A binder for this site faces a mixed chemical problem: it has to cover exposed phenylalanine and methionine side chains and fit against a glycine-bearing helix, while accommodating the charged groups nearby. The target is a NifU C-terminal domain-containing protein of the NIF iron-sulfur cluster assembly system, from Campylobacterota.

Target sequence: MENQTTQNKTASFKELPFEEKWNAIEKAIDEGIRQFLVMDGGNLEIIDIKENGDFIDVYIRYMGACVGCASATTGTLFGIEHTLRERLGEQNIRVLPI

The starting design is a 69-residue minibinder: NPLSRAELLRELRRFLQNEPHREFFEAMVEGYRQGVESGRISPEEFERSFRSAFMRRMARVARFVLENQ

Co-folded model of the target and the binder:
Amino acid sequence: MENQTTQNKTASFKELPFEEKWNAIEKAIDEGIRQFLVMDGGNLEIIDIKENGDFIDVYIRYMGACVGCASATTGTLFGIEHTLRERLGEQNIRVLPI
Amino acid sequence: NPLSRAELLRELRRFLQNEPHREFFEAMVEGYRQGVESGRISPEEFERSFRSAFMRRMARVARFVLENQ
């Protein structure tokens, strides 16, 4: 009688509802990435998450002293993407700065 | 006051005693490799993309690892 409200216990990242995907990505950023961005004088925020075919596109905005610097964003972008893929077990994550 | 090679290696070793730091350094190396191999960033641009002296030193080590594998 309770099939409606009981939530998944061990769902893979890709199977999570949108809000839970967002929370999982935020947690991965908080634990694996943010301190290093802060050490370098910046930060980021998640703007949106969209599913596009097999991909999960994570749109971010950089914040801090060098907002919009192409070199700064390129230097950290690949590291962020790698960390999310590893921590969440999902290789189809793409990180897109806006 | 630039660090000697020995001082830099000691600083790196201390940094890498922490597991999240090792994870981050590995991500830095992998991200650097992908950026350079794709032609989107030169090795010099990678090092300059970091603002703090500490992060620039880590980027230099990452470049050294890739260039001397």

Nothing here has been measured; all structures and effects on binding are computed. Each variant carries mutations in the binder and is compared with the template, the best design so far. Mutations carry forward only when a variant becomes the template.

Is the interaction with the target likely to be reinforced by F24Y, G31W and S49Y? No, it is likely undermined. In the template, Phe24 rests on the target's Phe36, Gly31 grazes its Phe78 and Gly79, and Ser49 meets its Ser71. The variant cannot be placed reliably, perhaps because the added bulk crowds the interface.

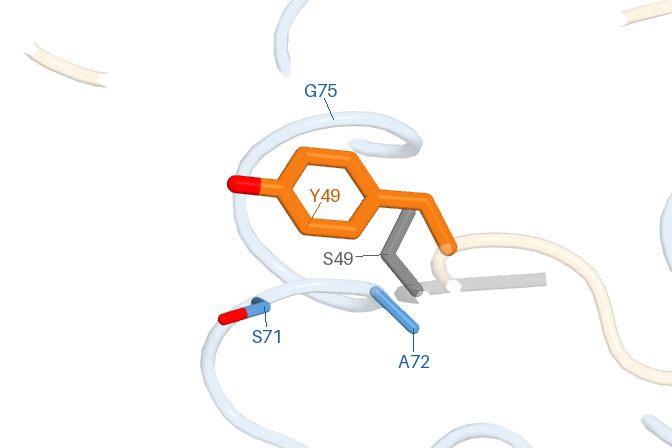
S49Y beside the target's Ser71, Ala72 and Gly75, with the old side chain gray, the new one orange and target residues blue. Here and below, any dashes link polar atoms that lie close in one sampled model; the text counts only contacts that most of the models share.

Do A27Q, S52M and F54Y improve complementarity at the interface? No, predicted binding worsens. The template's Ala27 fits against the target's Gly79 and His82, Ser52 bonds through its backbone to target Asp40, and Phe54 covers target Met39. Glutamine may be too large, but without a dependable pose the cause stays open.

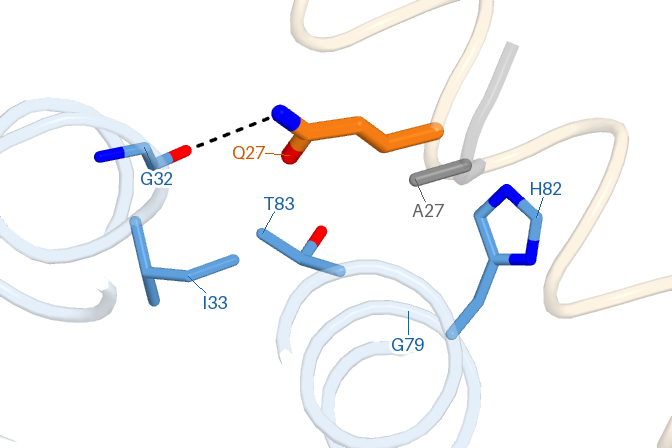
A27Q near the target's Gly79, His82 and Thr83.

Does the variant with F15Q, E23F and M55Q lose affinity? Yes, predicted affinity falls, and the pose becomes uncertain. Glutamines replace two hydrophobic partners of the target's Phe36, and phenylalanine cannot keep the salt bridge to its Arg87. Either change could be costly.

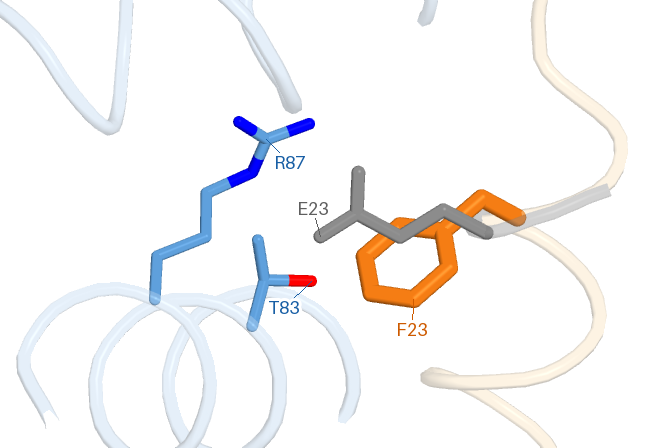
E23F near the target's Thr83 and Arg87.

Do F50Y and R51T undermine what the template does well? No, they are predicted to build on it greatly, and this variant becomes the template. Tyr50 lies against the target's Asp40, as phenylalanine did. Thr51 gives up target Ala65 but keeps the backbone hydrogen bond to Asp40, and its hydroxyl adds bonds to that residue's backbone and side chain. These may help, though neither mutation is tested alone.

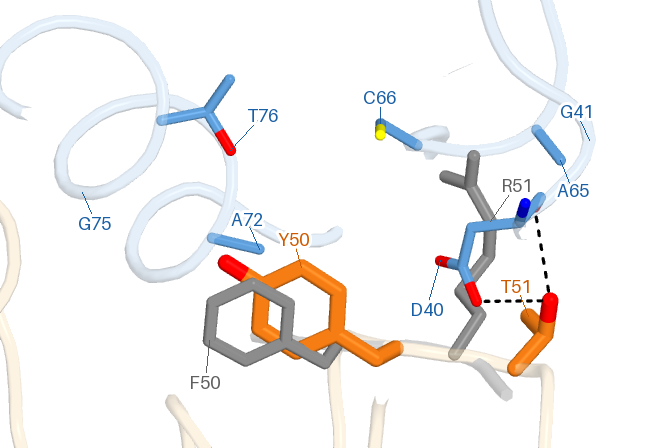
R51T and F50Y near the target's Asp40, Ala65 and Thr76.

Is G35M likely to reinforce the interaction? No, it is likely badly undermined. Glycine only brushes the target's Phe78, whereas methionine lies on both Phe78 and Thr74. The binder's Arg40 and Ile41 lose contacts, suggesting that the new side chain displaces its neighbors.

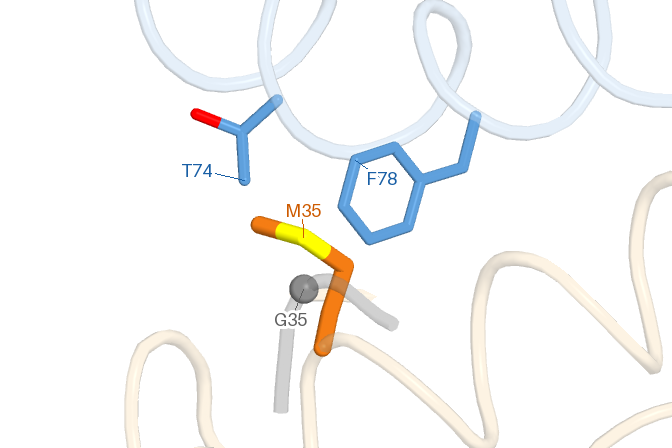
G35M beside the target's Thr74 and Phe78.

Do I41F and F54N improve the fit? No, modelled binding worsens sharply. Binder position 41 trades the target's Ser71 for Gly75, while Asn54 leaves the target's Phe36 and scarcely reaches Met39. Uncovering that hydrophobic patch is a plausible cost.

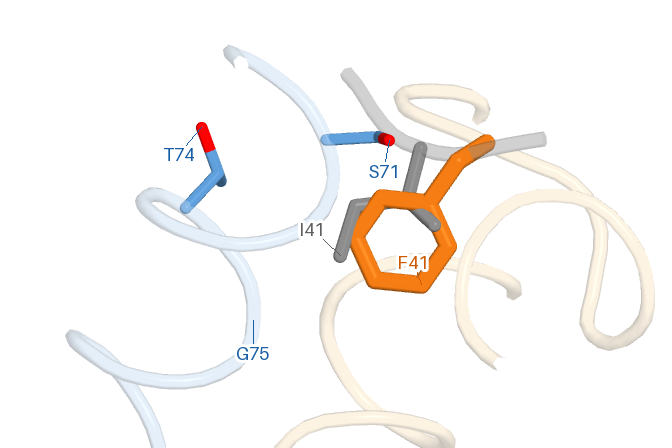
I41F beside the target's Ser71, Thr74 and Gly75.

Does the variant with E30A, I41M and Y50F lose affinity? Yes, a loss is predicted. Ala30 and Phe50 still meet the target's His82 and Asp40, respectively, but position 41 moves from its Ser71 and Thr74 to Gly75. The binder's Glu45 also loses a hydrogen bond to Ser71. No single mutation can be blamed.

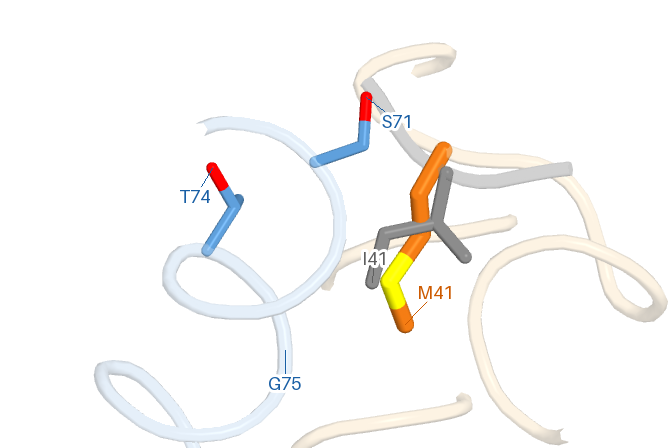
I41M beside the target's Ser71, Thr74 and Gly75.

Do S42T, Y50A and S52T undermine the template's strengths? Yes, severely in the prediction, which yields no trustworthy pose. The template's Ser42 is marginal, but Tyr50 and Ser52 both engage the target's Asp40. Removing a ring and adding a branch may unsettle that loop.

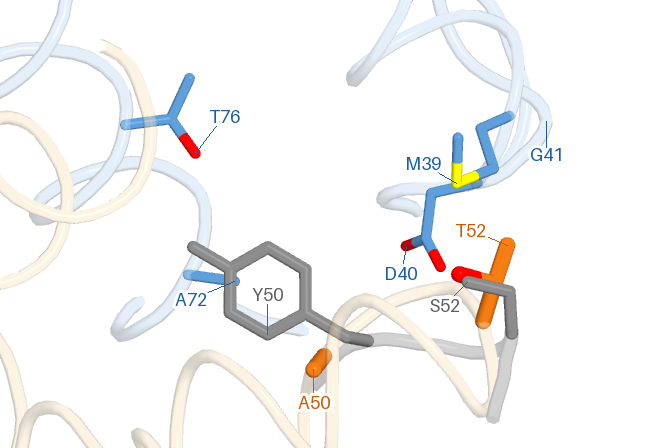
S52T and Y50A, laid onto the template's pose, near the target's Met39, Asp40 and Thr76.

Are G31L, F54V and M55F likely to reinforce the interaction? No, it is likely much weakened, with no reliable placement. The template's Gly31 skims the target's Gly75, Phe78 and Gly79, where leucine may not fit. The other mutations reshape the cover over target Phe36 and Met39, so hydrophobicity alone appears insufficient.

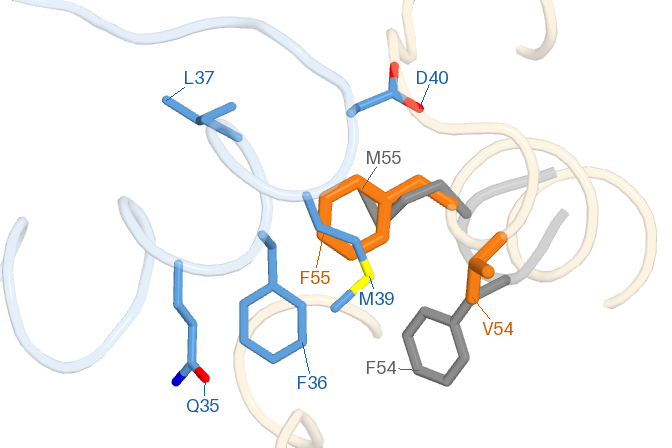
M55F and F54V, laid onto the template's pose, near the target's Phe36, Met39 and Asp40.

Do Y50N and S52T improve complementarity? No, predicted binding worsens. Asn50 leaves the target's Asp40 to hydrogen-bond with its Thr76, and Thr52 keeps a side-chain bond to Asp40 but loses the backbone one. The binder shifts, and its Gln34 leaves target Phe78. The new bonds apparently fail to repay these losses.

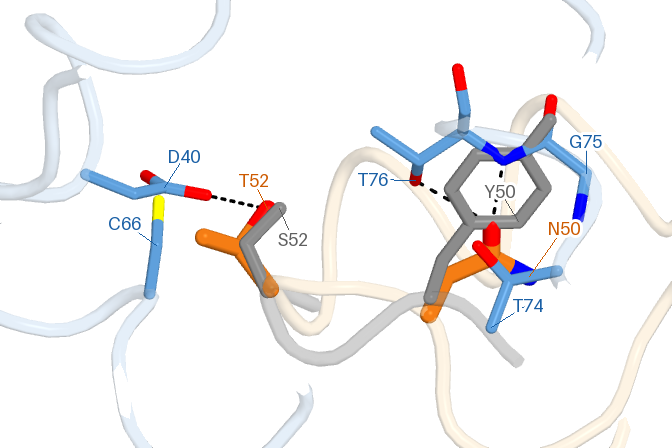
Y50N and S52T near the target's Asp40, Gly75 and Thr76, with the old binder laid onto the new pose.

Does the variant with G31S and Q34V lose affinity? Yes, computed affinity drops steeply. Ser31 gains a hydrogen bond to the target's Gly75 backbone, and both new residues touch its Phe78. However, the binder's Arg40 and Ile41 lose target Thr74, so even a small addition may disturb the fit.

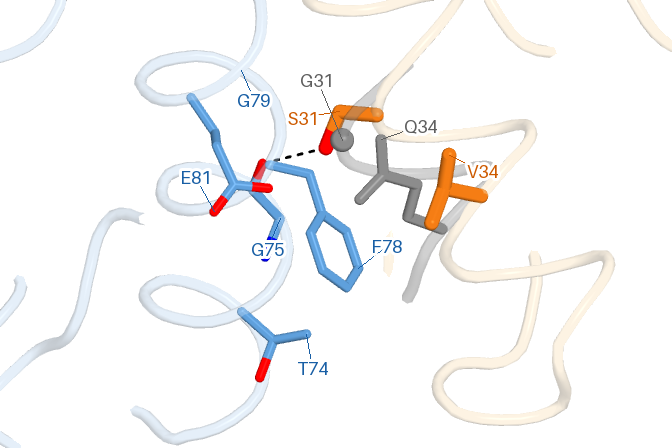
G31S and Q34V near the target's Gly75, Phe78 and Glu81.

Does R40S undermine what the template does well? Yes, it is predicted to do so heavily. Arginine lies against the target's Thr74, while serine makes no lasting contact. The long side chain probably matters for its reach, since it has no salt bridge to the target.

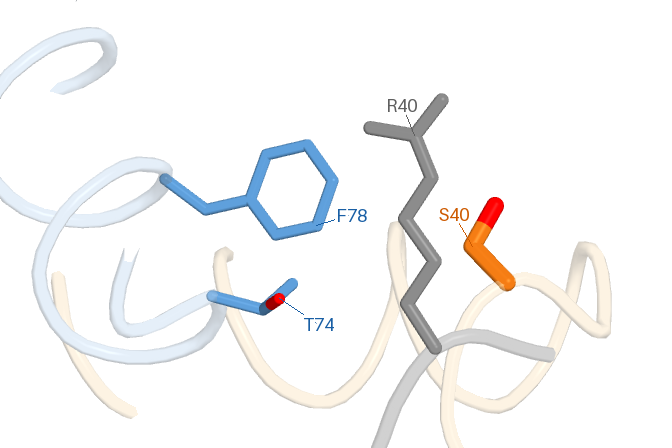
R40S near the target's Thr74 and Phe78.

Are H21M and T51R likely to reinforce the interaction? No, it is likely left about as is. Met21 touches the target's Phe36 less than histidine does. Arg51 gives up threonine's side-chain bonds to target Asp40, but keeps the backbone bond and reaches Ala65, suggesting that threonine is dispensable.

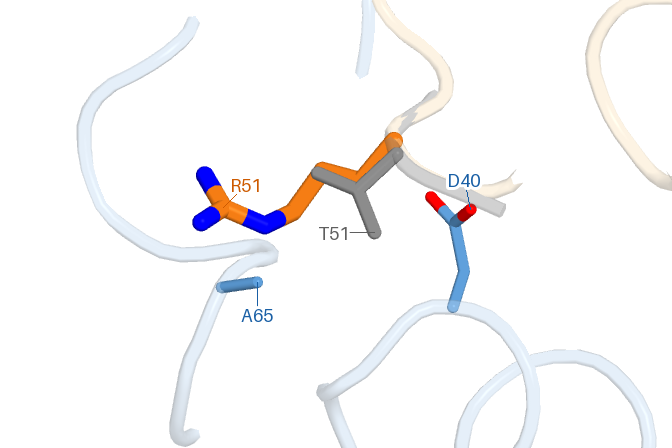
T51R beside the target's Asp40 and Ala65.

Does Q34N improve the fit? No, modelled binding is far worse. The shorter amide still meets the target's Phe78, but the binder's Glu45 and Ser49 lose target Ser71 and Cys69, respectively. The local contact does not explain so large a drop.

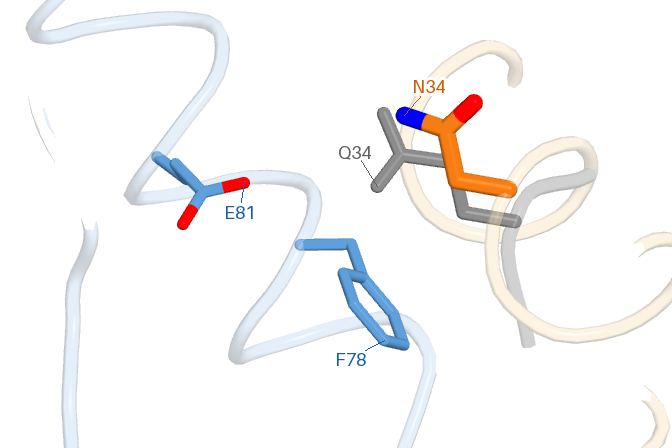
Q34N near the target's Phe78 and Glu81.

Does the Q34R variant lose affinity? No, it gains predicted affinity and becomes the template. Arginine keeps the contact with the target's Phe78 and adds a salt bridge to its Glu81, which seems to outweigh the like charge of target Arg85 nearby.

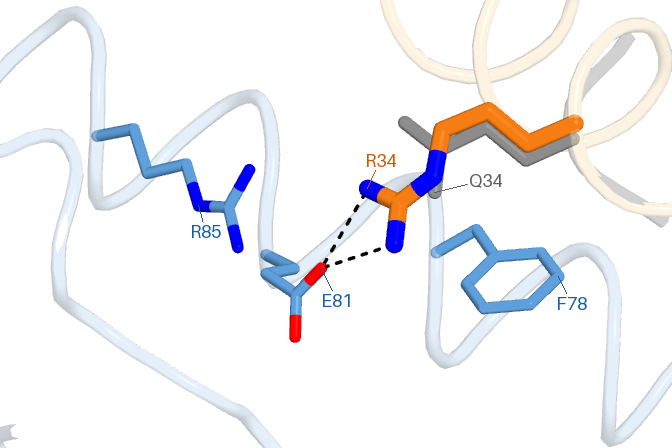
Q34R near the target's Phe78, Glu81 and Arg85.

Does E30R undermine the template's strengths? Yes, binding is expected to weaken. Both side chains lie on the target's His82, and the binder's Tyr50 even gains a hydrogen bond to target Thr76. The contacts leave the loss unexplained, though more positive charge may be unwelcome here.

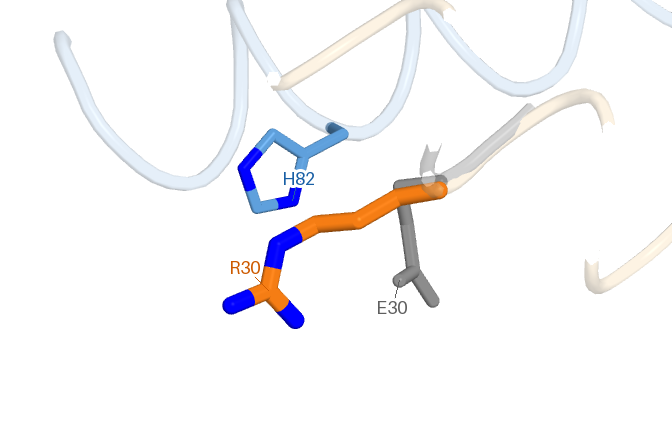
E30R beside the target's His82.

Are A27T and F46Y likely to reinforce the interaction? No, it is likely badly undermined, and no convincing pose emerges. The template's Ala27 sits against the target's Gly79, while Phe46 hardly reaches target Ser71. A branched threonine may prevent the helices from approaching closely, though tyrosine could also contribute.

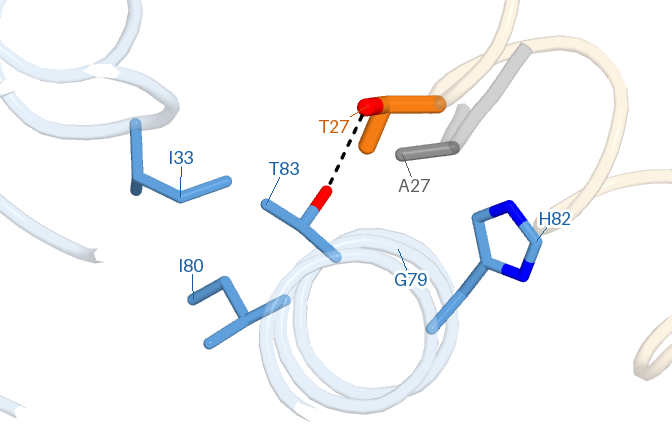
A27T near the target's Gly79, His82 and Thr83.

Do P20L, T51R and A62V improve complementarity? Yes, predicted binding improves, making this the template. Leu20 settles onto the target's Phe36, which proline only grazes. Arg51 keeps the backbone bond to target Asp40 and exchanges threonine's other bonds for packing against Asp40 and Ala65. Position 62 has no steady target contact either way. Better cover of Phe36 is a plausible reason, but is not isolated.

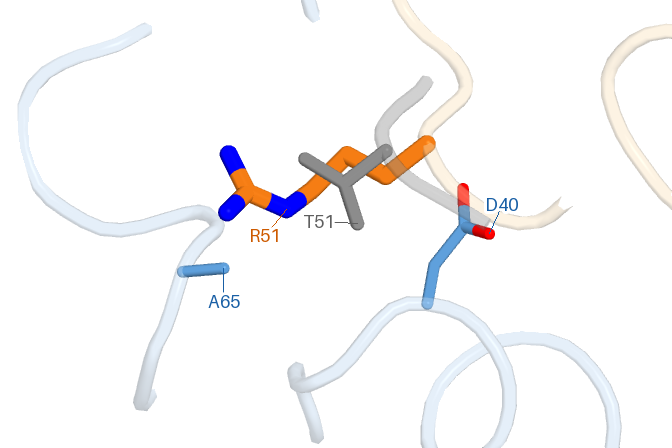
T51R with the target's Asp40 and Ala65.

Does the R34I variant lose affinity? Yes, a large loss is predicted. Isoleucine still touches the target's Phe78 but cannot pair with its Glu81, and the binder's Phe54 and Met55 slip off target Phe36. Contact with Phe78 alone seems insufficient.

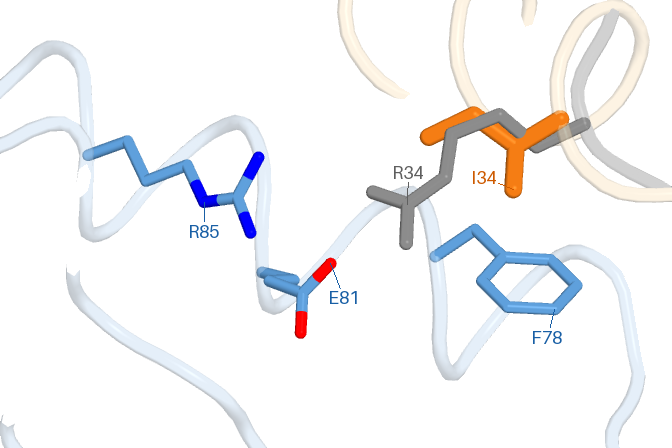
R34I near the target's Phe78, Glu81 and Arg85.

The best design overall carries P20L, Q34R, F50Y and A62V, with position 51 back to arginine. It has a confidently modelled interface and is predicted to bind far better than the starting design.

Final sequence: NPLSRAELLRELRRFLQNELHREFFEAMVEGYRRGVESGRISPEEFERSYRSAFMRRMARVVRFVLENQ

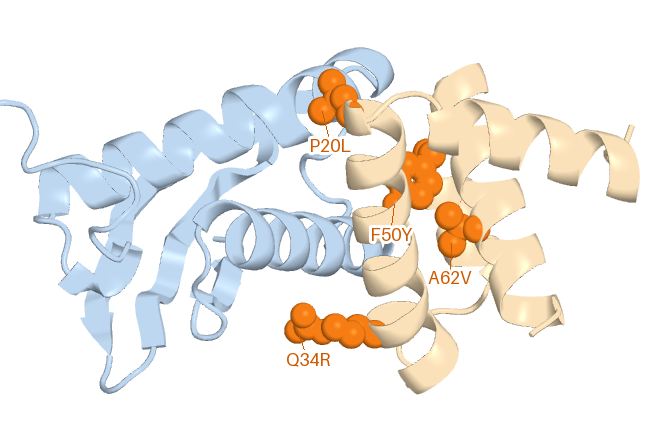
The final complex, with the target pale blue, the binder pale orange and side chains that differ from the start as orange spheres.

The predictions favor a binder that covers the target's Phe36 and Met39 with a largely hydrophobic cluster, here Leu20, His21, Phe24, Phe54 and Met55, and holds target Asp40 with backbone hydrogen bonds from positions 51 and 52. Position 51 accepts arginine or threonine. Ser52 and Tyr50 seem worth keeping, although neither is changed alone and Tyr50 has no steady target contact in the final model. Long charged side chains suit the remaining surface: Arg34 for the target's Phe78 and Glu81, Arg40 for its Thr74, Glu30 for its His82, and Glu23 for its Arg87.

The predictions disfavor short side chains at binder positions 34 and 40, arginine at 30 and methionine at 35. Variants with several mutations also argue, less firmly, for keeping Ala27 and Gly31 small where they face the target's helix, retaining Ile41, and keeping polar amides out of the hydrophobic cluster.